# Tuning a nanobody against adenosylmethionine decarboxylase

Target, adenosylmethionine decarboxylase: MFGPHLTLDLYGCNPAKLSDPKFIYKLLDEFPEVIGMHKISKPSVTDFPGNPNSFDKGGVSAFVLITESHISIHTFTADKFASVDIFSCNPFNIDKATKCLMEMLGAKKAERNFIERGKGFVKHYPKDVKKSKDIVVRERELVV

Starting nanobody: EVQLVESGGGLVQAGGSLRLSCVASGITLSTGQMAWYRQPPGNERDWVATILGTLTSYADSVKGRFTVSRDNAKNTLYLQMNSLEPEDTATYYCWDLANEIWGQGTLVTVSS

Here is the predicted structure of the unmutated complex.
């Protein structure tokens, strides 16, 4: 599979962690190795104060570039919510990724979406694309 | 051979403290994700605490009472358990996420 993209919507997270840019930095610094990915830059982390007139009441926005693509996280501290993207051109263990992030952020529930990106690219090189039995293709999954 | 071996369990009165150890052999766990889980009698395994690098995270039921730590020189994971309650009675397991291996477990019994 080429271009696995996992989205994790994490609910009931620990607000102290969601609002801590140093914690989020270190999480993105350590997490790529959990799924066998390698950073190509240091994490970029921005504290966002929010807009009281919108749903976004503030949190931390961050990403890290990996050899295979990127990992990003956006936290919504007041809502105990985190939105995570993991996009890679290589297969990775979705269940390990989910378990690690839920534990580290203290999430009570996760909504998972998994899509395969770059299907048109794969058409040009169908025999060269590595498939992984660790990739689970699901439209939506609730993880507790 | 890769092994995780827990120790330090036993019988303790409510309000007491115990320190569990998990010694790893055959692998270096100083940089990996490690966790403590517990299985109360007749129940499923529950997550207790996780360490990733220097980051720690705790289940709500143990937050403020339990501390996970790691001694890289001894290749050992610790769980310091304070203010123990009867509900903490369980077999405690060490878990290495990277290698997906469990220890054998150590029994903690908290009497009231």
């Amino acid at each position: 599979m080429f271009g696995p993209h996992l989205t994790l919507d994490l609910y009931g997270c620990n607000p102290a962690k969601l609002s801590d840019p140093k914690f989020i930095y270190k999480l993105l610094d350590e997490f790529p190795e959990v799924i066998g990915m390698h950073k190509i830059s240091k994490p970029s982390v921005t504290d966002f104060p929010g807009n009281p007139n919108s749903f976004d009441k503030g949190g931390v926005s961050a990403f890290v570039l990996i050899t295979e693509s990127h990992i990003s996280i956006h936290t919504f501290t007041a809502d105990k919510f985190a939105s995570v993207d993991i996009f890679s051109c290589n297969p990775f263990n979705i269940d390990k990724a989910t378990k690690c992030l839920m534990e580290m952020l203290g999430a009570k529930k996760a909504e998972r979406n998994f899509i395969e990106r770059g299907k048109g690219f794969v058409k040009h090189y169908p025999k060269d694309v590595k498939k992984s039995k660790d990739i689970v293709v699901r439209e939506r999954e609730l993880v507790v | 051979e890769v092994q995780l071996v827990e120790s330090g369990g036993g019988l303790v009165q409510a309000g007491g403290s115990l320190r569990l150890s998990c010694v790893a052999s055959g692998i270096t766990l100083s940089t990996g994700q490690m966790a403590w889980y517990r299985q109360p009698p007749g129940n499923e395994r529950d997550w207790v605490a996780t360490i990733l690098g220097t980051l720690t995270s705790y289940a709500d039921s143990v937050k403020g009472r339990f501390t996970v730590s790691r001694d890289n020189a001894k290749n050992t994971l610790y769980l310091q358990m304070n203010s123990l309650e009867p509900e903490d009675t369980a077999t405690y397991y060490c878990w290495d996420l990277a290698n997906e291996i469990w220890g054998q477990g150590t029994l903690v019994t908290v009497s009231s």

The site is mostly helical. One stretch of the target runs from F23 to V34 and another from K96 to M104, mixing charged side chains with hydrophobic ones such as F23, L27, V34 and M104. The target's K17 and K108 lie nearby. The nanobody meets this surface with its CDR loops and some framework residues. Numbering is sequential along each chain, without an antibody numbering scheme.

Every structure and outcome here is a computer prediction, and none has been measured. Each design modifies the best design so far and is compared with it.

## Design 1: L52Q and L55M

In CDR2, L52 rests against the target's E30, V34 and M104, and L55 against F23, K26, L27 and M104. What happens with glutamine and methionine in their places?

Prediction: This is expected to be a much weaker binder, with no reliable placement on the target. Glutamine's polarity or methionine's flexibility may suit the hydrophobic patch poorly, but the effects can't be separated. Both leucines stay.

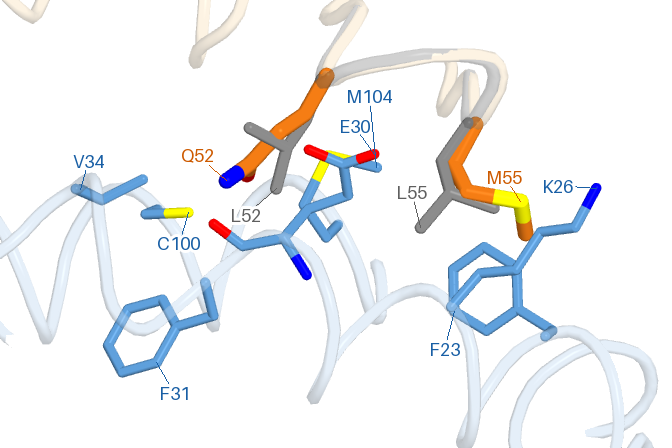
L52Q and L55M near the target's F23, E30, V34 and M104, overlaid on the earlier pose, with old side chains gray, new ones orange and target residues blue. These views use one predicted model apiece and draw its polar contacts as dashes; the text follows the consensus of the predictions, so the two can differ.

## Design 2: G53Y

G53 in CDR2 only grazes the target's E30. What does a tyrosine do here?

Prediction: Predicted binding is improved, and G53Y is kept. Y53 lies against E30 and forms a backbone hydrogen bond to it. The binder's T54 also gains hydrogen bonds to E30, while T56 and A98 lose backbone bonds to the target's K17 and K96. A closer fit around E30 probably outweighs those losses.

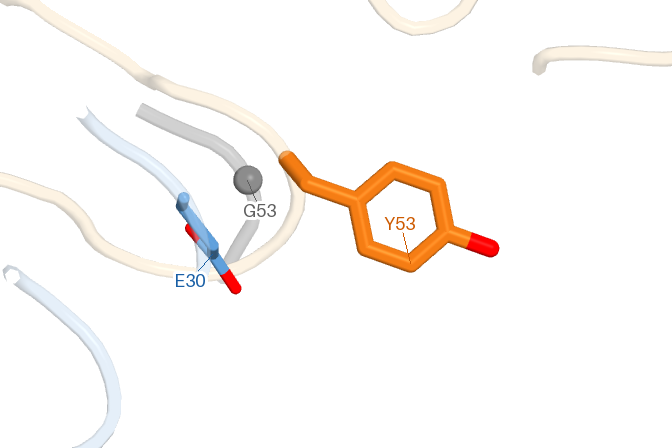
G53Y beside the target's E30.

## Design 3: T54I, T56S and A98R

T54 now hydrogen-bonds to the target's E30. T56, also in CDR2, brushes F23 and M104, and A98 in CDR3 brushes K96. How do isoleucine, serine and arginine compare?

Prediction: Predicted affinity decreases sharply, and no dependable complex emerges. Isoleucine lacks threonine's hydroxyl, and arginine brings positive charge toward K96. Either could hurt, though no change is tested alone. All are dropped.

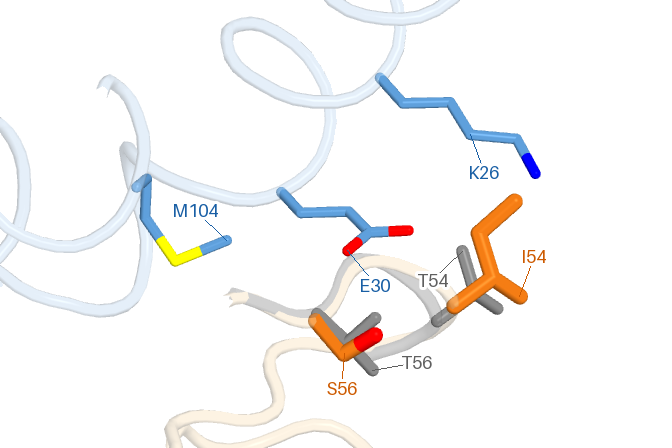
T54I and T56S overlaid on the earlier pose, with the target's K26, E30 and M104.

## Design 4: Y53F, L55I and E100R

Y53 contacts the target's E30, L55 covers the patch around F23 and L27, and E100 in CDR3 forms a salt bridge with K96. What comes of two conservative changes and a charge reversal?

Prediction: The design ranks far lower, its pose is uncertain, and it is set aside. Turning attraction to K96 into repulsion is a plausible cause, although isoleucine's different branching or the missing tyrosine hydroxyl could contribute.

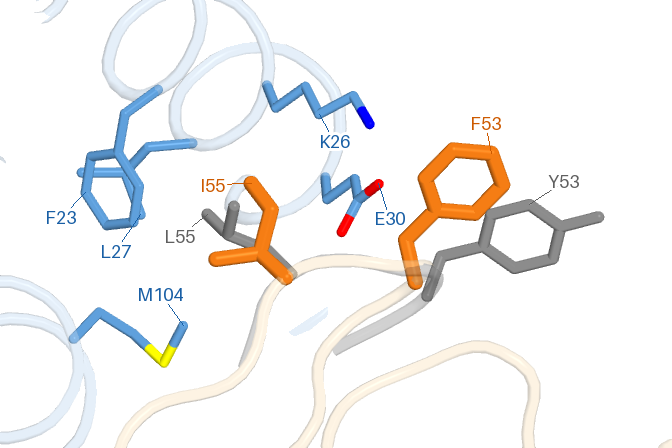
Y53F and L55I overlaid on the earlier pose, near the target's F23, L27, E30 and M104.

## Design 5: T31R and A98S

T31 in CDR1 makes no lasting contact with the target, and A98 sits just within reach of its K96. Do arginine and serine make a difference?

Prediction: This is expected to be a stronger binder, and both changes carry forward. R31 forms a salt bridge with the target's E33, while S98 stays marginal. The new charge pair is the likelier explanation, though it isn't isolated.

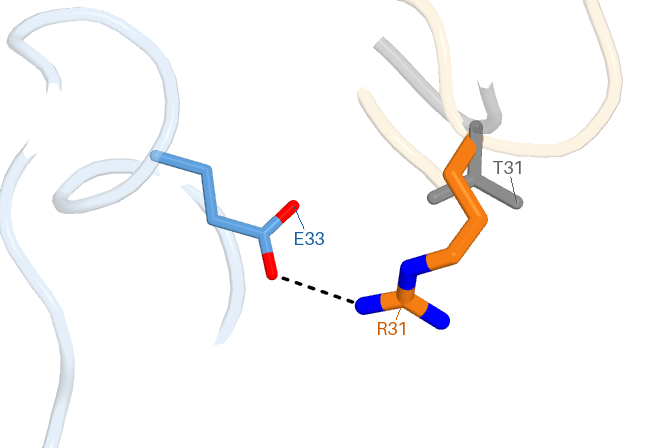
T31R with the target's E33.

## Design 6: Q33F

Q33 in CDR1 leans on the target's V34. How does an aromatic ring fare there?

Prediction: Predicted binding is essentially unchanged, so glutamine stays. F33 touches the target's E33 as well as V34, and the binder's Y53 gains a hydrogen bond to E33. The position seems to accept bulk without rewarding it.

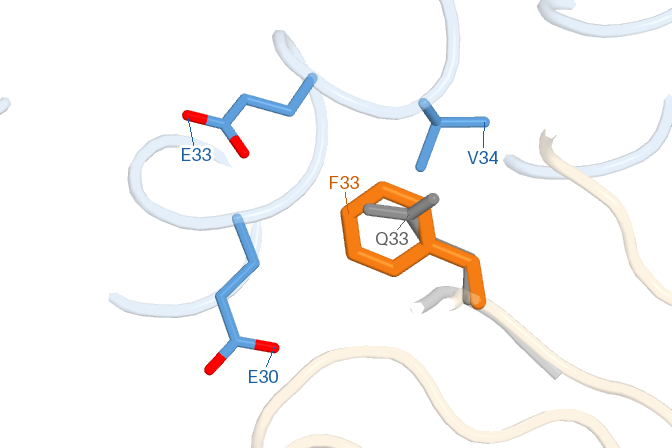
Q33F among the target's E30, E33 and V34.

## Design 7: T50N

T50 in CDR2 hydrogen-bonds to the target's E103 and nestles against M104. Can asparagine, also polar, do the same job?

Prediction: Predicted binding is greatly reduced, with no trustworthy pose, and T50 stays. Asparagine can donate hydrogen bonds, but it has a different reach and no methyl group. Polarity alone appears insufficient here.

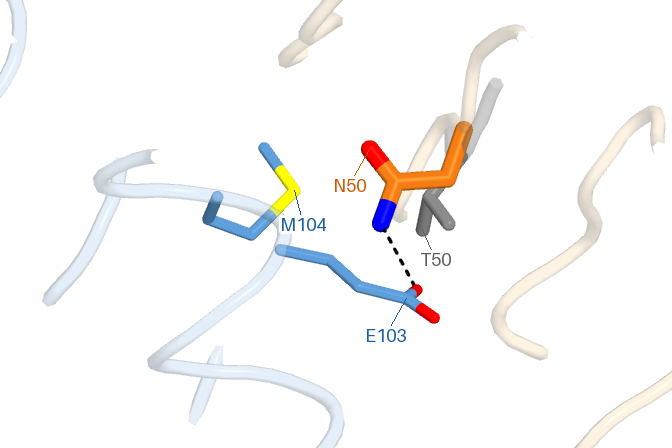
T50N next to the target's E103 and M104.

## Design 8: N99R

N99 in CDR3 has no persistent partner on the target. Does arginine find one?

Prediction: The design ranks about level, and the change is not adopted. R99 also makes no stable contact, which probably explains the indifference. Small gains elsewhere, such as the binder's L52 reaching the target's F31, bring no clear benefit.

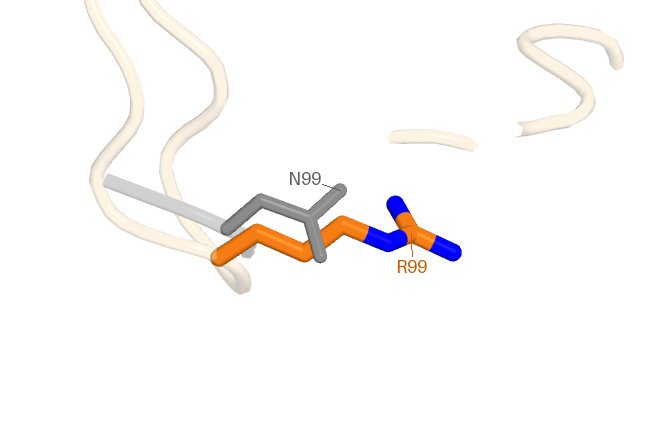
N99R, with no target residue close enough to draw.

## Design 9: L52F and S98R

L52 sits against the target's E30 and M104, while S98 skims K96. What do the larger phenylalanine and arginine do?

Prediction: A much weaker binder is expected, and the complex can't be placed with confidence. The ring may crowd the space between the helices, or arginine may be repelled by K96. Neither change is kept.

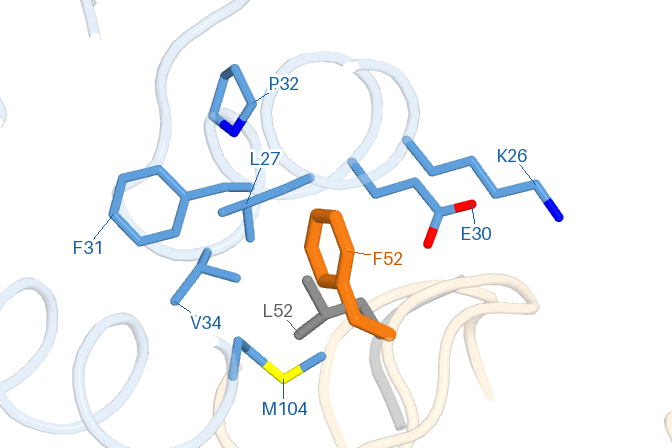
L52F overlaid on the earlier pose, near the target's L27, E30, F31, V34 and M104.

## Design 10: T50L and L97F

T50 contacts the target's E103 and M104, and L97 in CDR3 makes a backbone hydrogen bond to K96. How does a more hydrophobic pair perform?

Prediction: Predicted affinity decreases, and both changes are discarded. L50 still touches M104 but loses the bond to E103. F97 keeps its backbone bond and settles against K96 and C100. Losing threonine is a plausible cost, though F97 may share the responsibility.

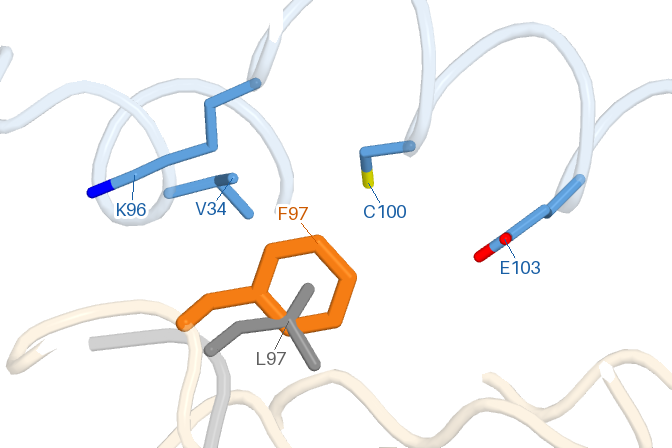
L97F with the target's V34, K96, C100 and E103.

## Design 11: S57G and S98V

S57 in CDR2 hydrogen-bonds to the target's K17 and the backbone of E103, and touches M104. S98 is at the fringe of K96. What follows from glycine and valine?

Prediction: Predicted binding holds about steady, so the serines remain. G57 loses those hydrogen bonds, and T50 loses its own to E103. V98 lightly contacts the target's E33, V34 and K96, and L97 reaches V34. Either the lost bonds matter little or the new contacts compensate.

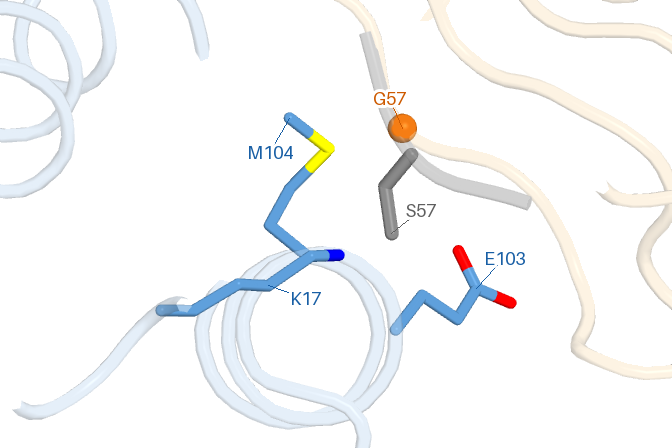
S57G near the target's K17, E103 and M104.

## Design 12: Q33S, Y53R and L97D

Q33 touches the target's V34, Y53 lies along E30, and L97 bonds to K96 through the backbone. What happens with serine, arginine and aspartate?

Prediction: Predicted affinity increases, making this the best design so far. S33 retains the V34 contact. R53 keeps the E30 interactions and adds salt bridges to the target's D29 and E33, despite coming close to the like-charged K39. D97 keeps its backbone bond and rests against K96. Better charge matching may explain the gain, but no single change can be credited.

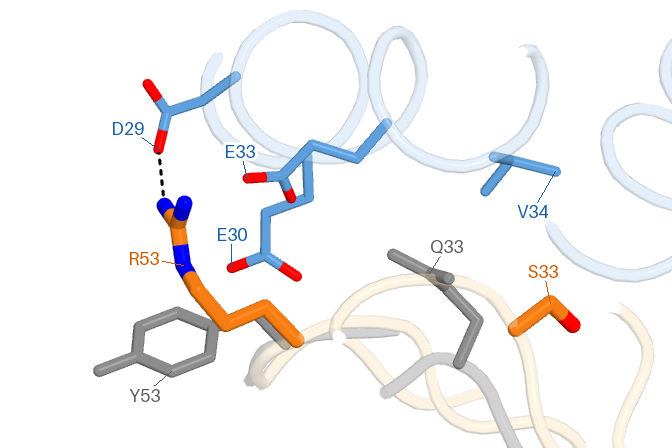
Q33S and Y53R with the target's D29, E30, E33 and V34.

## Design 13: R53H, T54H and S57A

R53 pairs with the target's D29 and E33, T54 bonds to E30, and S57 bonds to K17 and E103. How do two histidines and an alanine fare?

Prediction: This design ranks far lower and has no convincing pose, so it is dropped. Since position 57 tolerated glycine in design 11, the histidines are the likelier cause, perhaps fitting poorly around E30.

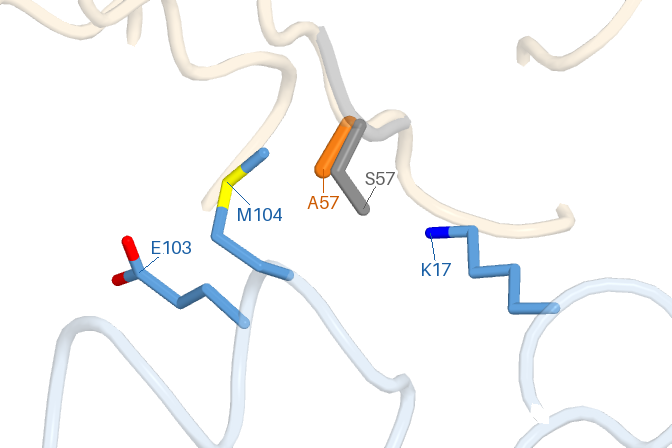
S57A overlaid on the earlier pose, with the target's K17, E103 and M104.

## Design 14: G32Y and T54A

G32 in CDR1 makes only glancing contact with the target's V34, and T54 hydrogen-bonds to E30. What if the first grows and the second shrinks?

Prediction: Predicted binding is strongly reduced, and neither change survives. The nanobody shifts position, leaving both Y32 and A54 without a consistent target contact. Losing the threonine hydroxyl may loosen CDR2, or tyrosine may disturb a loop that needs glycine.

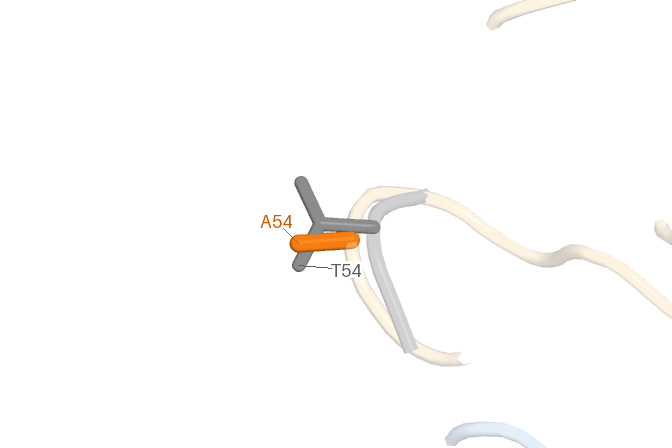
T54A, with the old binder overlaid on the new pose and no target residue near enough to draw.

## Design 15: L52V

L52 lies against the target's E30 and M104. Is valine, one carbon smaller, an equivalent?

Prediction: Predicted affinity falls steeply, and leucine stays. V52 still touches E30 and M104 and even adds V34, so the contacts don't explain the drop. Leucine's particular shape may matter for the fit or for the loop's conformation.

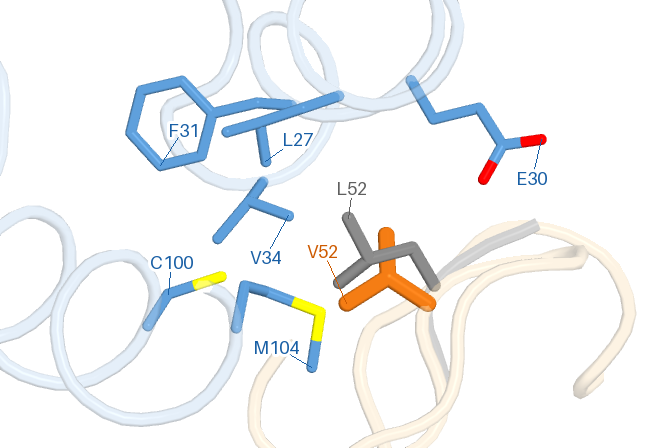
L52V among the target's L27, E30, F31, V34, C100 and M104.

## Design 16: T50A

T50 offers a hydroxyl to the target's E103 and contacts M104. What does trimming it to alanine do?

Prediction: A weaker binder is expected, so T50 is retained. A50 only faintly contacts either residue. Given the results with asparagine and leucine, threonine's compact shape and hydroxyl probably work together.

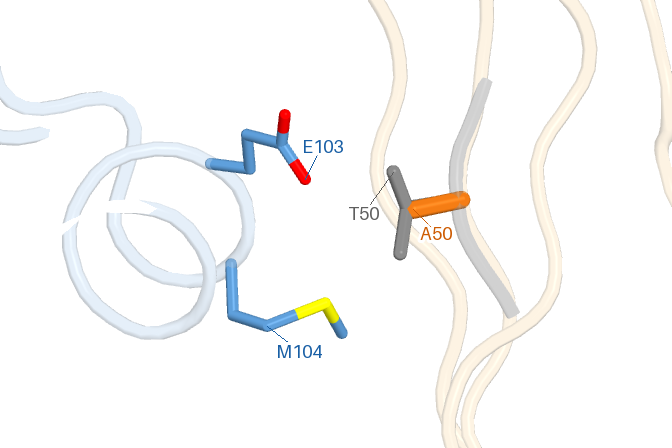
T50A beside the target's E103 and M104.

## Design 17: T50H and L52V

T50 and L52 both touch the target's M104, with T50 also bonding to E103 and L52 reaching E30. How does histidine at 50 combine with valine at 52?

Prediction: The pair ranks much lower, yields no credible pose and is discarded. L52V was already costly alone, so this says little about histidine beyond its failure to compensate.

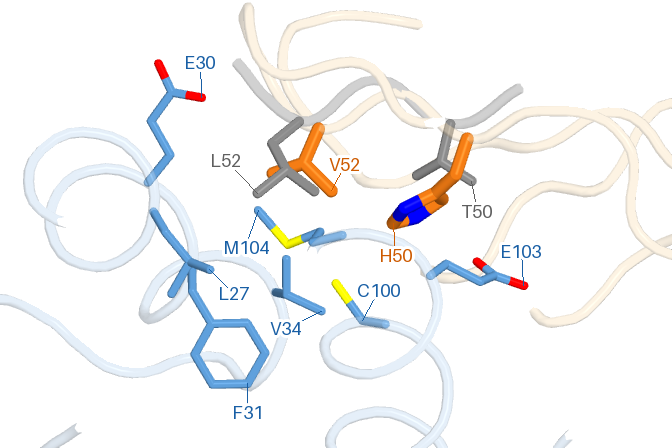
T50H and L52V near the target's E30, V34, E103 and M104.

## Design 18: R53K

R53 forms salt bridges with the target's D29 and E33, lies along E30 and approaches K39. Can lysine stand in?

Prediction: Predicted binding is about the same, and arginine stays. K53 keeps the side-chain contact and backbone bond with E30, but loses the salt bridges and the close approach to K39. Those bridges may add little, or relief from repulsion may offset their loss.

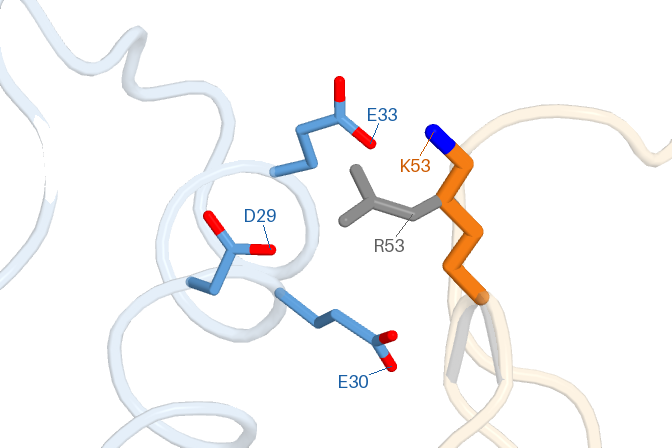
R53K with the target's D29, E30 and E33.

## The resulting nanobody

The best overall is design 12: EVQLVESGGGLVQAGGSLRLSCVASGITLSRGSMAWYRQPPGNERDWVATILRTLTSYADSVKGRFTVSRDNAKNTLYLQMNSLEPEDTATYYCWDDSNEIWGQGTLVTVSS

It differs from the start by T31R, Q33S, G53R, L97D and A98S. It is expected to be a much stronger binder than the starting nanobody, and its interface is modelled with confidence.

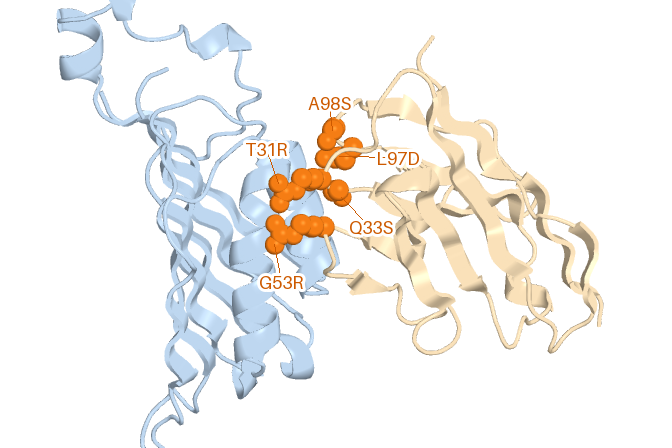
The final complex, with the target pale blue, the binder pale orange and side chains that differ from the start as orange spheres.

## What this target wants

The predictions favor an interface centered on CDR2. The binder's T50 supplies a compact, hydroxyl-bearing side chain beside the target's E103 and M104, and L52 supplies a leucine against E30 and M104. L55 covers the target's hydrophobic patch, and T54 hydrogen-bonds to E30. Both look worth preserving, though they were only changed in combinations. Position 53 does better with a substantial side chain along E30 than with glycine, and arginine and lysine rank alike.

Around that core, the favored designs match charges: R31 and R53 face the target's acidic D29 and E33, while D97 and E100 face its K96. In the framework, Y37 bonds to the target's K99 and E103, W47 rests on E103, and D60 pairs with K108, though none of these was varied. Binder positions 33, 57 and 99 appear more forgiving.

The predictions argue against replacing T50 or L52, even with similar residues. More tentatively, they disfavor removing T54's hydroxyl or placing arginine at binder positions 98 or 100, near the target's K96.